Client: The target is a Clostridium spore coat protein: MTNIKSADKQIEENNLRVIKDELGYEALMNKKYDLYAQYCTNPELKNLCQQGAATHKQNFNQLKSYIESHQ

The starting nanobody, numbered sequentially like the target, is: EVQLVESGGRLVRTGGSLRLSCAASGYTLGDAVYGWFRQAPGKEREVVAAIFIPDGLVWYADSVKGRFTISRDNAKNTVYLQMNSLKPEDTAVYYCARIGVVEGSGGGSRLYIYWGQGTQVTVSS

Consultant: All structures and outcomes here are computed predictions, not measurements.

Client: What does I113D in the binder's CDR3 do?

Consultant: It underperforms the start in silico. Neither design docks convincingly, so contacts cannot explain why. The start remains the baseline.

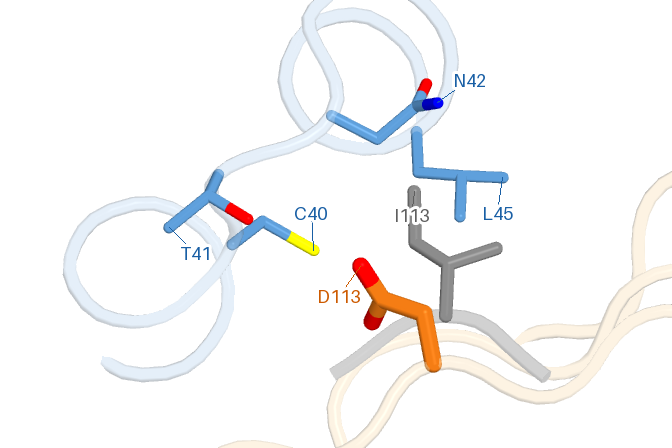
I113D near target C40, T41, N42 and L45, with the old binder overlaid on the new pose, the old side chain gray, the new one orange and target residues blue. The close-ups each come from a single predicted structure, whose polar contacts are dashed; the text counts only contacts that most of the models share.

Client: And E103I+I113D, both in CDR3?

Consultant: Predicted affinity is higher, and this becomes the baseline. A credible complex appears, with binder I103 against target L28 and binder D113 hydrogen-bonded to target Y39. Since I113D alone is unfavorable, E103I makes the difference, probably because isoleucine suits a leucine neighbor better than charged glutamate does.

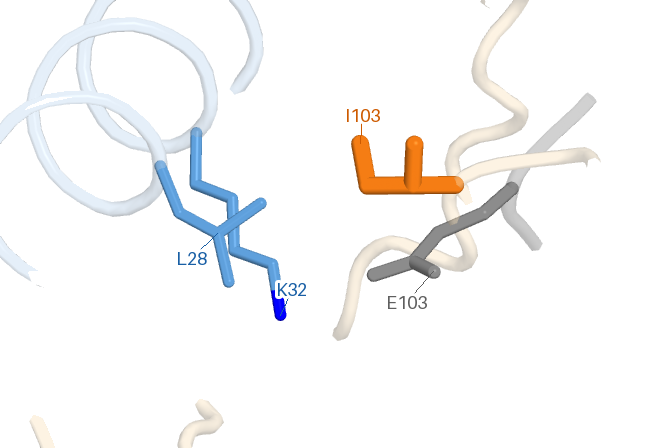
E103I beside target L28 and K32.

Client: How does F52I in CDR2 fare?

Consultant: It is far inferior by the score. Binder F52 nestles among target Y33, Y36, L45 and C49, and with isoleucine the binder has no reliable placement. A smaller, branched side chain probably cannot fill that hydrophobic pocket as a flat ring does.

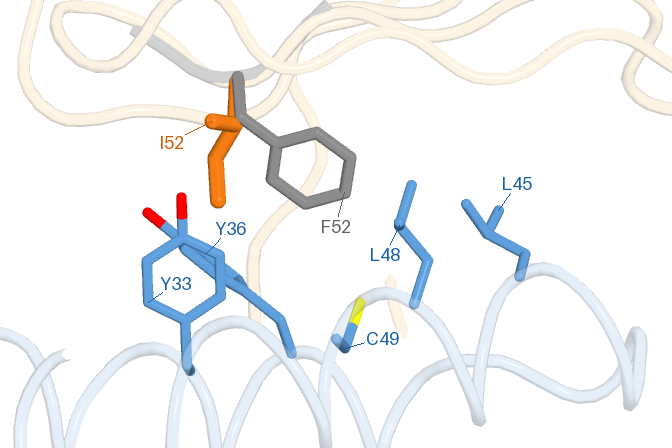
F52I overlaid on the earlier pose, with target Y33, Y36, L45 and C49.

Client: What about F52V?

Consultant: Predicted affinity is much lower, and the docking becomes uncertain. Valine is smaller still, which suggests that hydrophobic character alone cannot replace the ring's fit against the target's tyrosines.

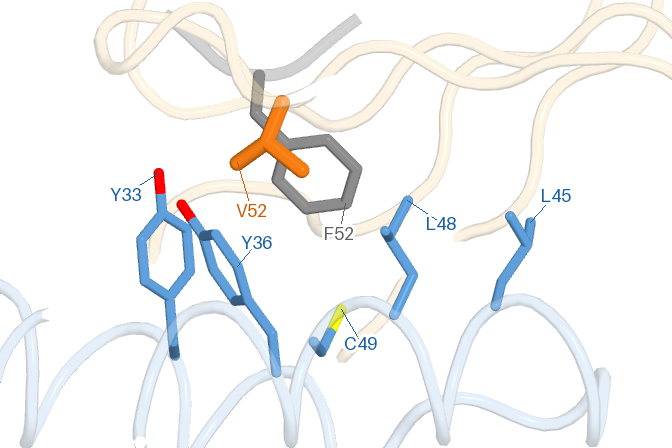
F52V among target Y33, Y36, L45 and C49.

Client: What happens with D31K+A32P+L57N, across CDR1 and CDR2?

Consultant: The modelled interface deteriorates sharply, leaving no trustworthy pose. In the baseline, binder D31 contacts target M29 and forms a salt bridge with target K32, binder A32 grazes target Y36, and binder L57 rests on target Y33. Charge reversal, a proline-constrained backbone and a polar residue in leucine's place could each hurt, but their effects are not separated.

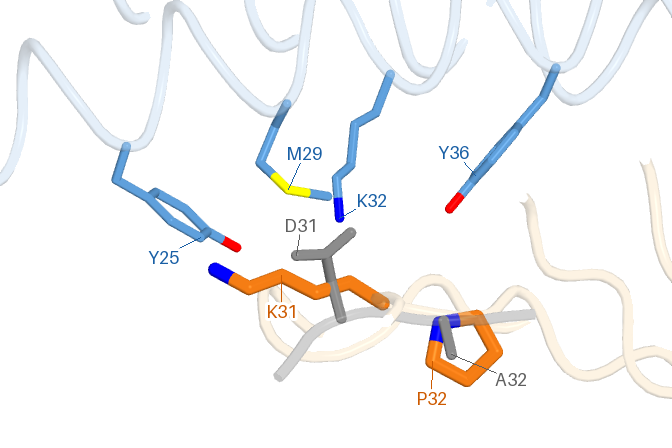
D31K+A32P near target Y25, M29, K32 and Y36.

Client: And I99W+V101I in CDR3?

Consultant: The pair is predicted to be very harmful. Binder I99 lies against target Y36 and Y39, and binder V101 against target K32, L35 and Y36. The variant cannot be placed with confidence. Both replacements add bulk, so either may crowd a close fit along this helix.

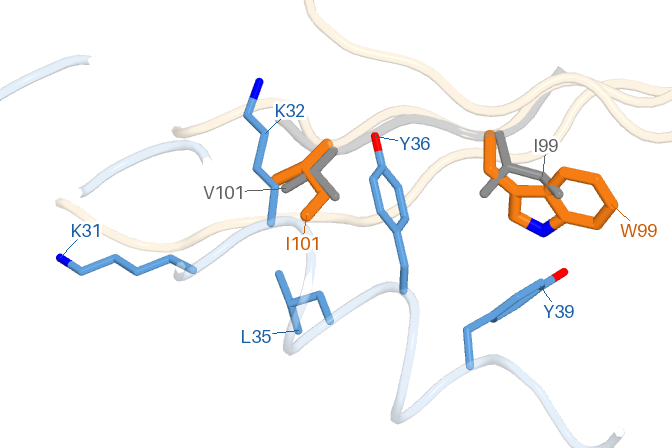
I99W+V101I overlaid on the earlier pose, with target K32, L35, Y36 and Y39.

Client: How about D31F+A50M, in CDR1 and CDR2?

Consultant: It underperforms the baseline in silico, and no dependable complex emerges. Phenylalanine cannot keep binder D31's salt bridge to target K32, while methionine needs more room where binder A50 just brushes target L45. Either could be responsible.

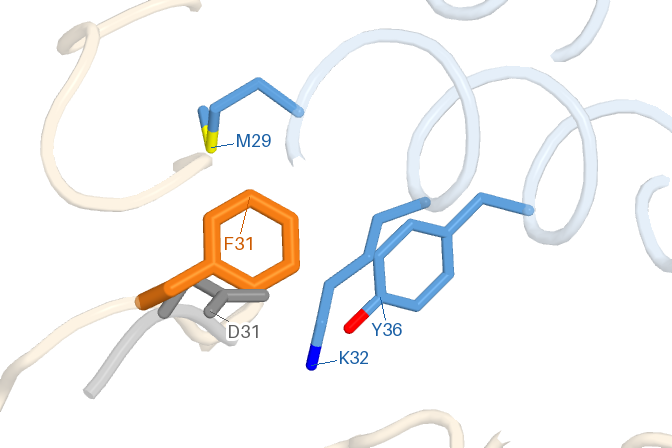
D31F beside target M29, K32 and Y36.

Client: What comes of F52W+D55A+L57F, all in CDR2?

Consultant: Predicted affinity is far lower, with the binding mode unresolved. All three original residues touch target Y33, and binder D55 hydrogen-bonds to target Y33 and H56. Alanine cannot make those bonds, and the larger rings may overfill the space, though no single replacement can be blamed.

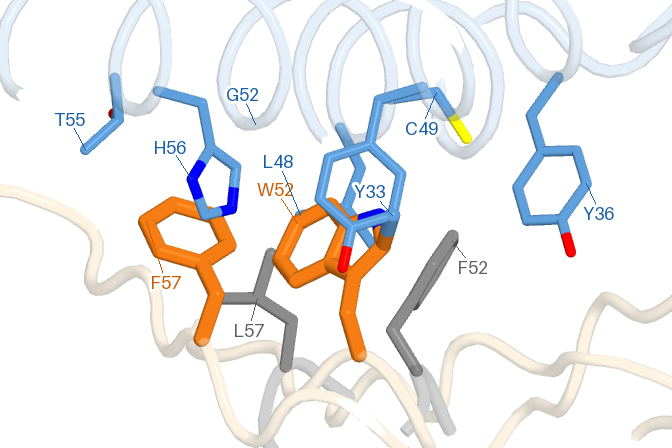
F52W+L57F among target Y33, Y36, L48, C49 and H56.

Client: And V33M in CDR1?

Consultant: It outperforms the baseline by a wide margin in silico and takes its place. Binder V33 reaches only target Y36, whereas methionine also reaches target Y39 and C40. Its long, flexible, nonpolar side chain probably fills space that valine leaves empty. Elsewhere, binder framework residue V47 gains target N42 and L45, and binder A50 settles against target L45. Binder D31 and L57 lose touch with target M29 and Y33, respectively.

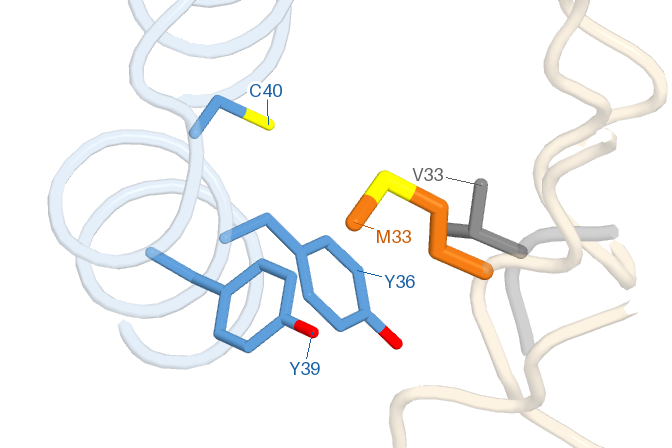
V33M beside target Y36, Y39 and C40.

Client: What does D55S in CDR2 do?

Consultant: The modelled interface deteriorates badly. Binder D55 leans on target Y33 and hydrogen-bonds to it and to target H56, while serine merely rests against target Y25. Binder M33 also loses target Y39. Serine is polar, but its short hydroxyl side chain apparently cannot stand in for a carboxylate bridging those partners.

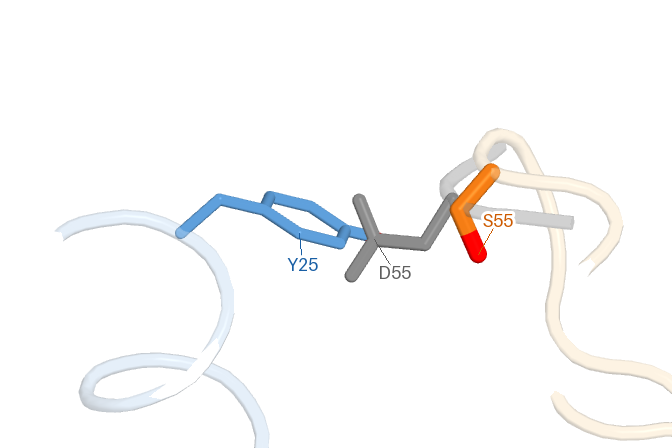
D55S near target Y25, with the old binder overlaid on the new pose.

Client: How does W59F+G100E+S109H, in CDR2 and CDR3, compare?

Consultant: It is superior by the score and becomes the baseline. Binder F59 keeps tryptophan's contacts with target N42, E44 and L45, but not L48. Binder E100 skims target Y36, where glycine has no lasting partner, and binder H109 sits against target L35, which serine only grazes.

Binder V101 gains a backbone hydrogen bond to target K32, and binder D31 and L57 regain target M29 and Y33. In exchange, binder A50, L57 and L111 loosen from target L45, L48 and L35, respectively. The loops may sit better overall, but no one replacement can take the credit.

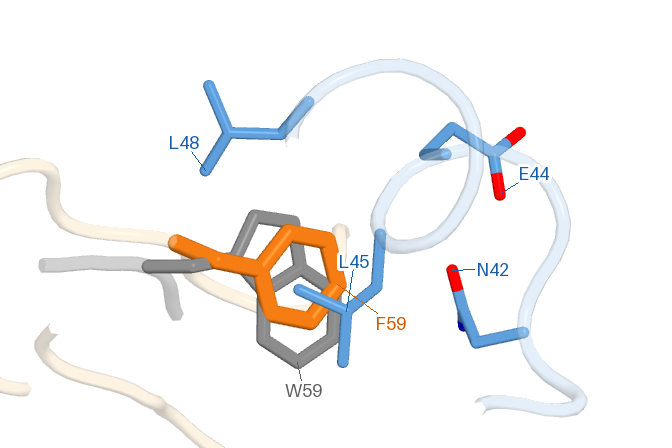
W59F beside target N42, E44, L45 and L48.

Client: What about M33F+I99L, in CDR1 and CDR3?

Consultant: Predicted affinity is lower. Binder F33 keeps target Y36 and C40 but trades Y39 for L45. Binder L99 retains isoleucine's partners, target Y36 and Y39, while binder I103 loses target K32. A rigid ring may fit less well than methionine, though leucine's different branching could also matter.

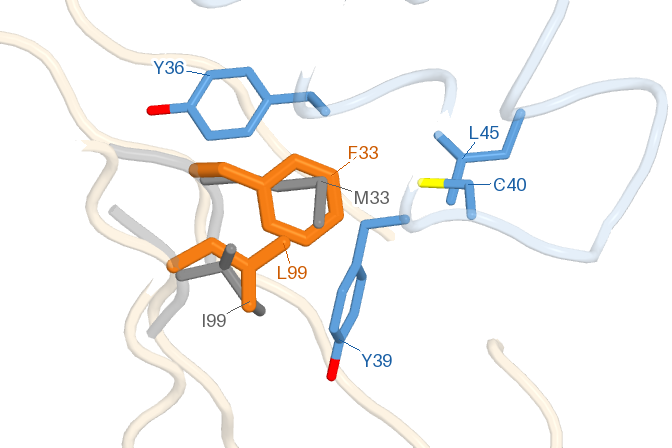
M33F+I99L among target Y36, Y39, C40 and L45.

Client: And F52W+V101L+I103F, in CDR2 and CDR3?

Consultant: This variant underperforms severely in silico and lacks a credible pose. In the baseline, binder F52 occupies its pocket, while binder V101 and I103 together cover target L28, K31, K32, L35 and Y36. Each replacement enlarges an already engaged side chain, so crowding is plausible, but its location is unclear.

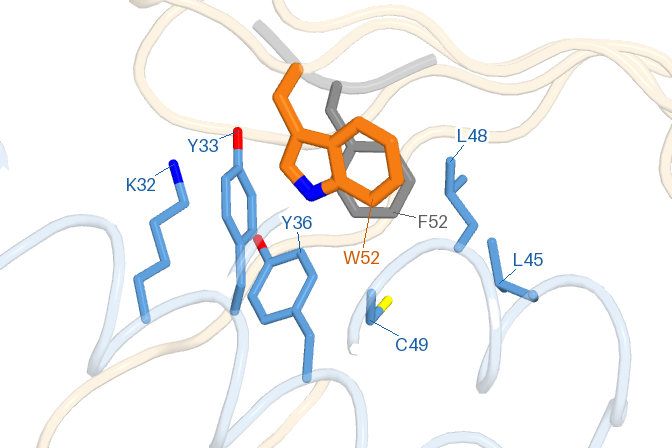
F52W among target Y33, Y36, L45 and C49.

Client: What happens with E100I+I103L+H109W in CDR3?

Consultant: The combination is predicted to be harmless, ranking about level, so the baseline stays. Binder position 100 loses its faint touch on target Y36, and binder L103 holds none of isoleucine's contacts steadily. However, binder W109 covers target L28, K31 and K32, whereas histidine meets target L35. Tryptophan may compensate by taking over much of the vacated surface.

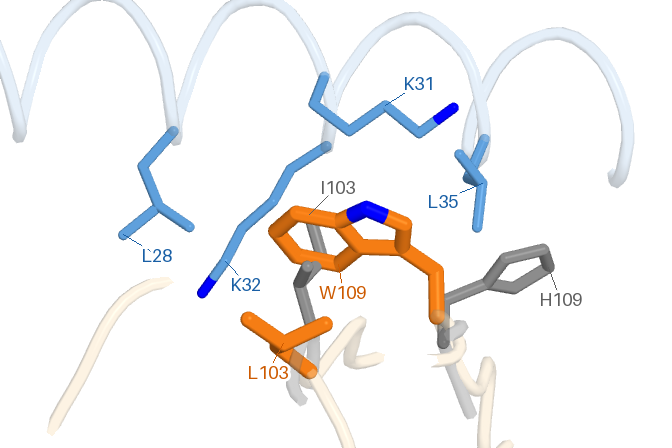
I103L+H109W near target L28, K31, K32 and L35.

Client: How about A50M+P54M+I103Y, in CDR2 and CDR3?

Consultant: It is inferior by the score. Binder M50, like alanine, hardly reaches target L45, and binder Y103 keeps isoleucine's partners. Binder M54 engages target Y25 and M29, where proline only brushes Y25. Binder L57 and F59 gain target L48, but F59 loses target N42, and binder D31 exchanges its packing against target M29 and K32 for a hydrogen bond to target Y36. The losses may outweigh the gains, although the contacts offer no clear cause.

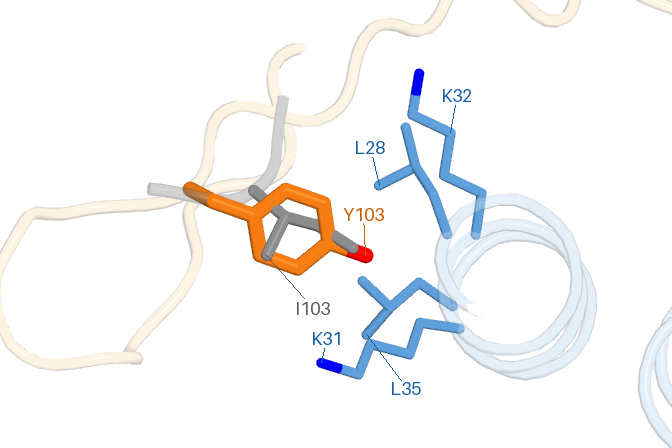
I103Y beside target L28, K31, K32 and L35.

Client: And L57G+V58A in CDR2?

Consultant: Predicted affinity is much lower. Glycine gives up binder L57's contact with target Y33, while binder A58, like valine, only skims target L48. Binder D31, M33 and F59 lose target M29, Y39 and N42, respectively, although binder D55 gains a hydrogen bond to target Y25 and binder F59 picks up target L48. Trimming both side chains may loosen the loop as well as remove nonpolar surface.

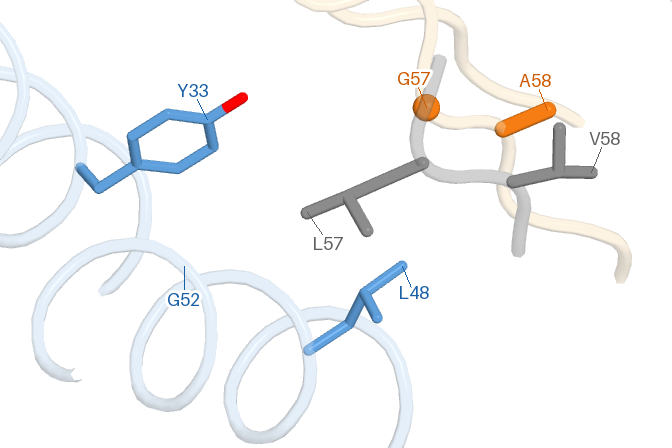
L57G+V58A near target Y33, L48 and G52.

Client: What does V101K+L111W in CDR3 do?

Consultant: It is predicted to be highly harmful, and the docking is no longer reliable. Binder V101 sits against target K32, L35 and Y36, so lysine would bring a long, positive side chain beside another lysine. Tryptophan may also be too large where binder L111 meets target Y39. Either or both could explain it.

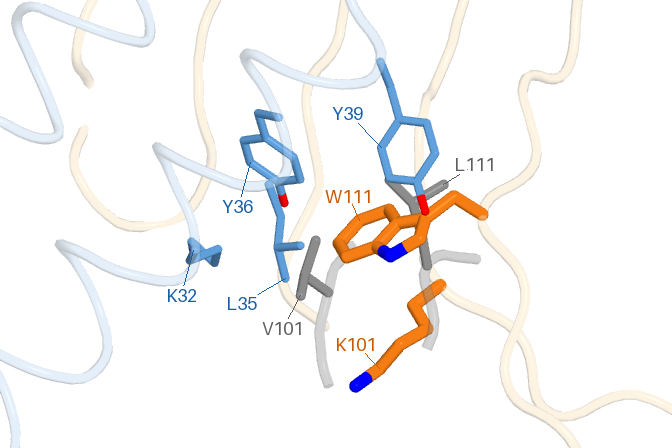
V101K+L111W among target K32, L35, Y36 and Y39.

Client: Which design is best overall?

Consultant: The one carrying V33M+W59F+G100E+E103I+S109H+I113D. It far outperforms the start in silico and has a confidently predicted interface.

Its sequence is: EVQLVESGGRLVRTGGSLRLSCAASGYTLGDAMYGWFRQAPGKEREVVAAIFIPDGLVFYADSVKGRFTISRDNAKNTVYLQMNSLKPEDTAVYYCARIEVVIGSGGGHRLYDYWGQGTQVTVSS

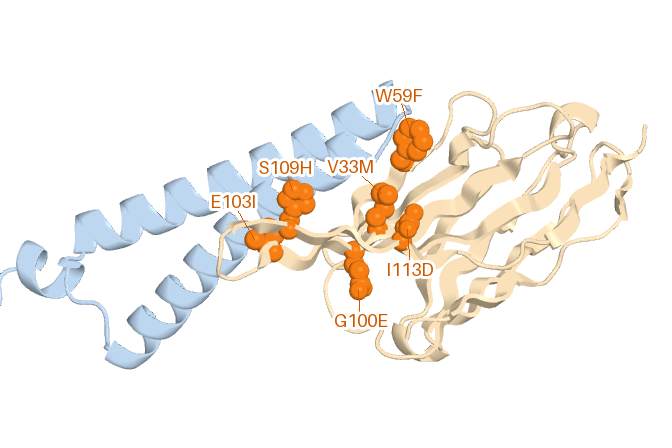
The whole final complex, with the target pale blue, the binder pale orange and side chains that differ from the start as orange spheres.

Client: What does this target want from a binder?

Consultant: The predictions favor closely fitted nonpolar side chains over the target's helical surface around Y33, Y36, Y39 and L45. The clearest evidence on the binder is for phenylalanine at 52, flexible methionine at 33, isoleucine over glutamate at 103 and, as a polar anchor, aspartate at 55 facing target Y33 and H56.

Combined replacements give less direct support for binder D31 opposite target K32, and for modest aliphatic residues at binder L57, I99, V101 and L111. Binder V47, F59, H109 and D113 add contacts whose individual value is uncertain.

The predictions disfavor shrinking binder F52 or swapping D55 for serine. They also disfavor combinations that remove the charge at binder position 31, strip down 57 and 58, or add bulk at 52, 99 and 101.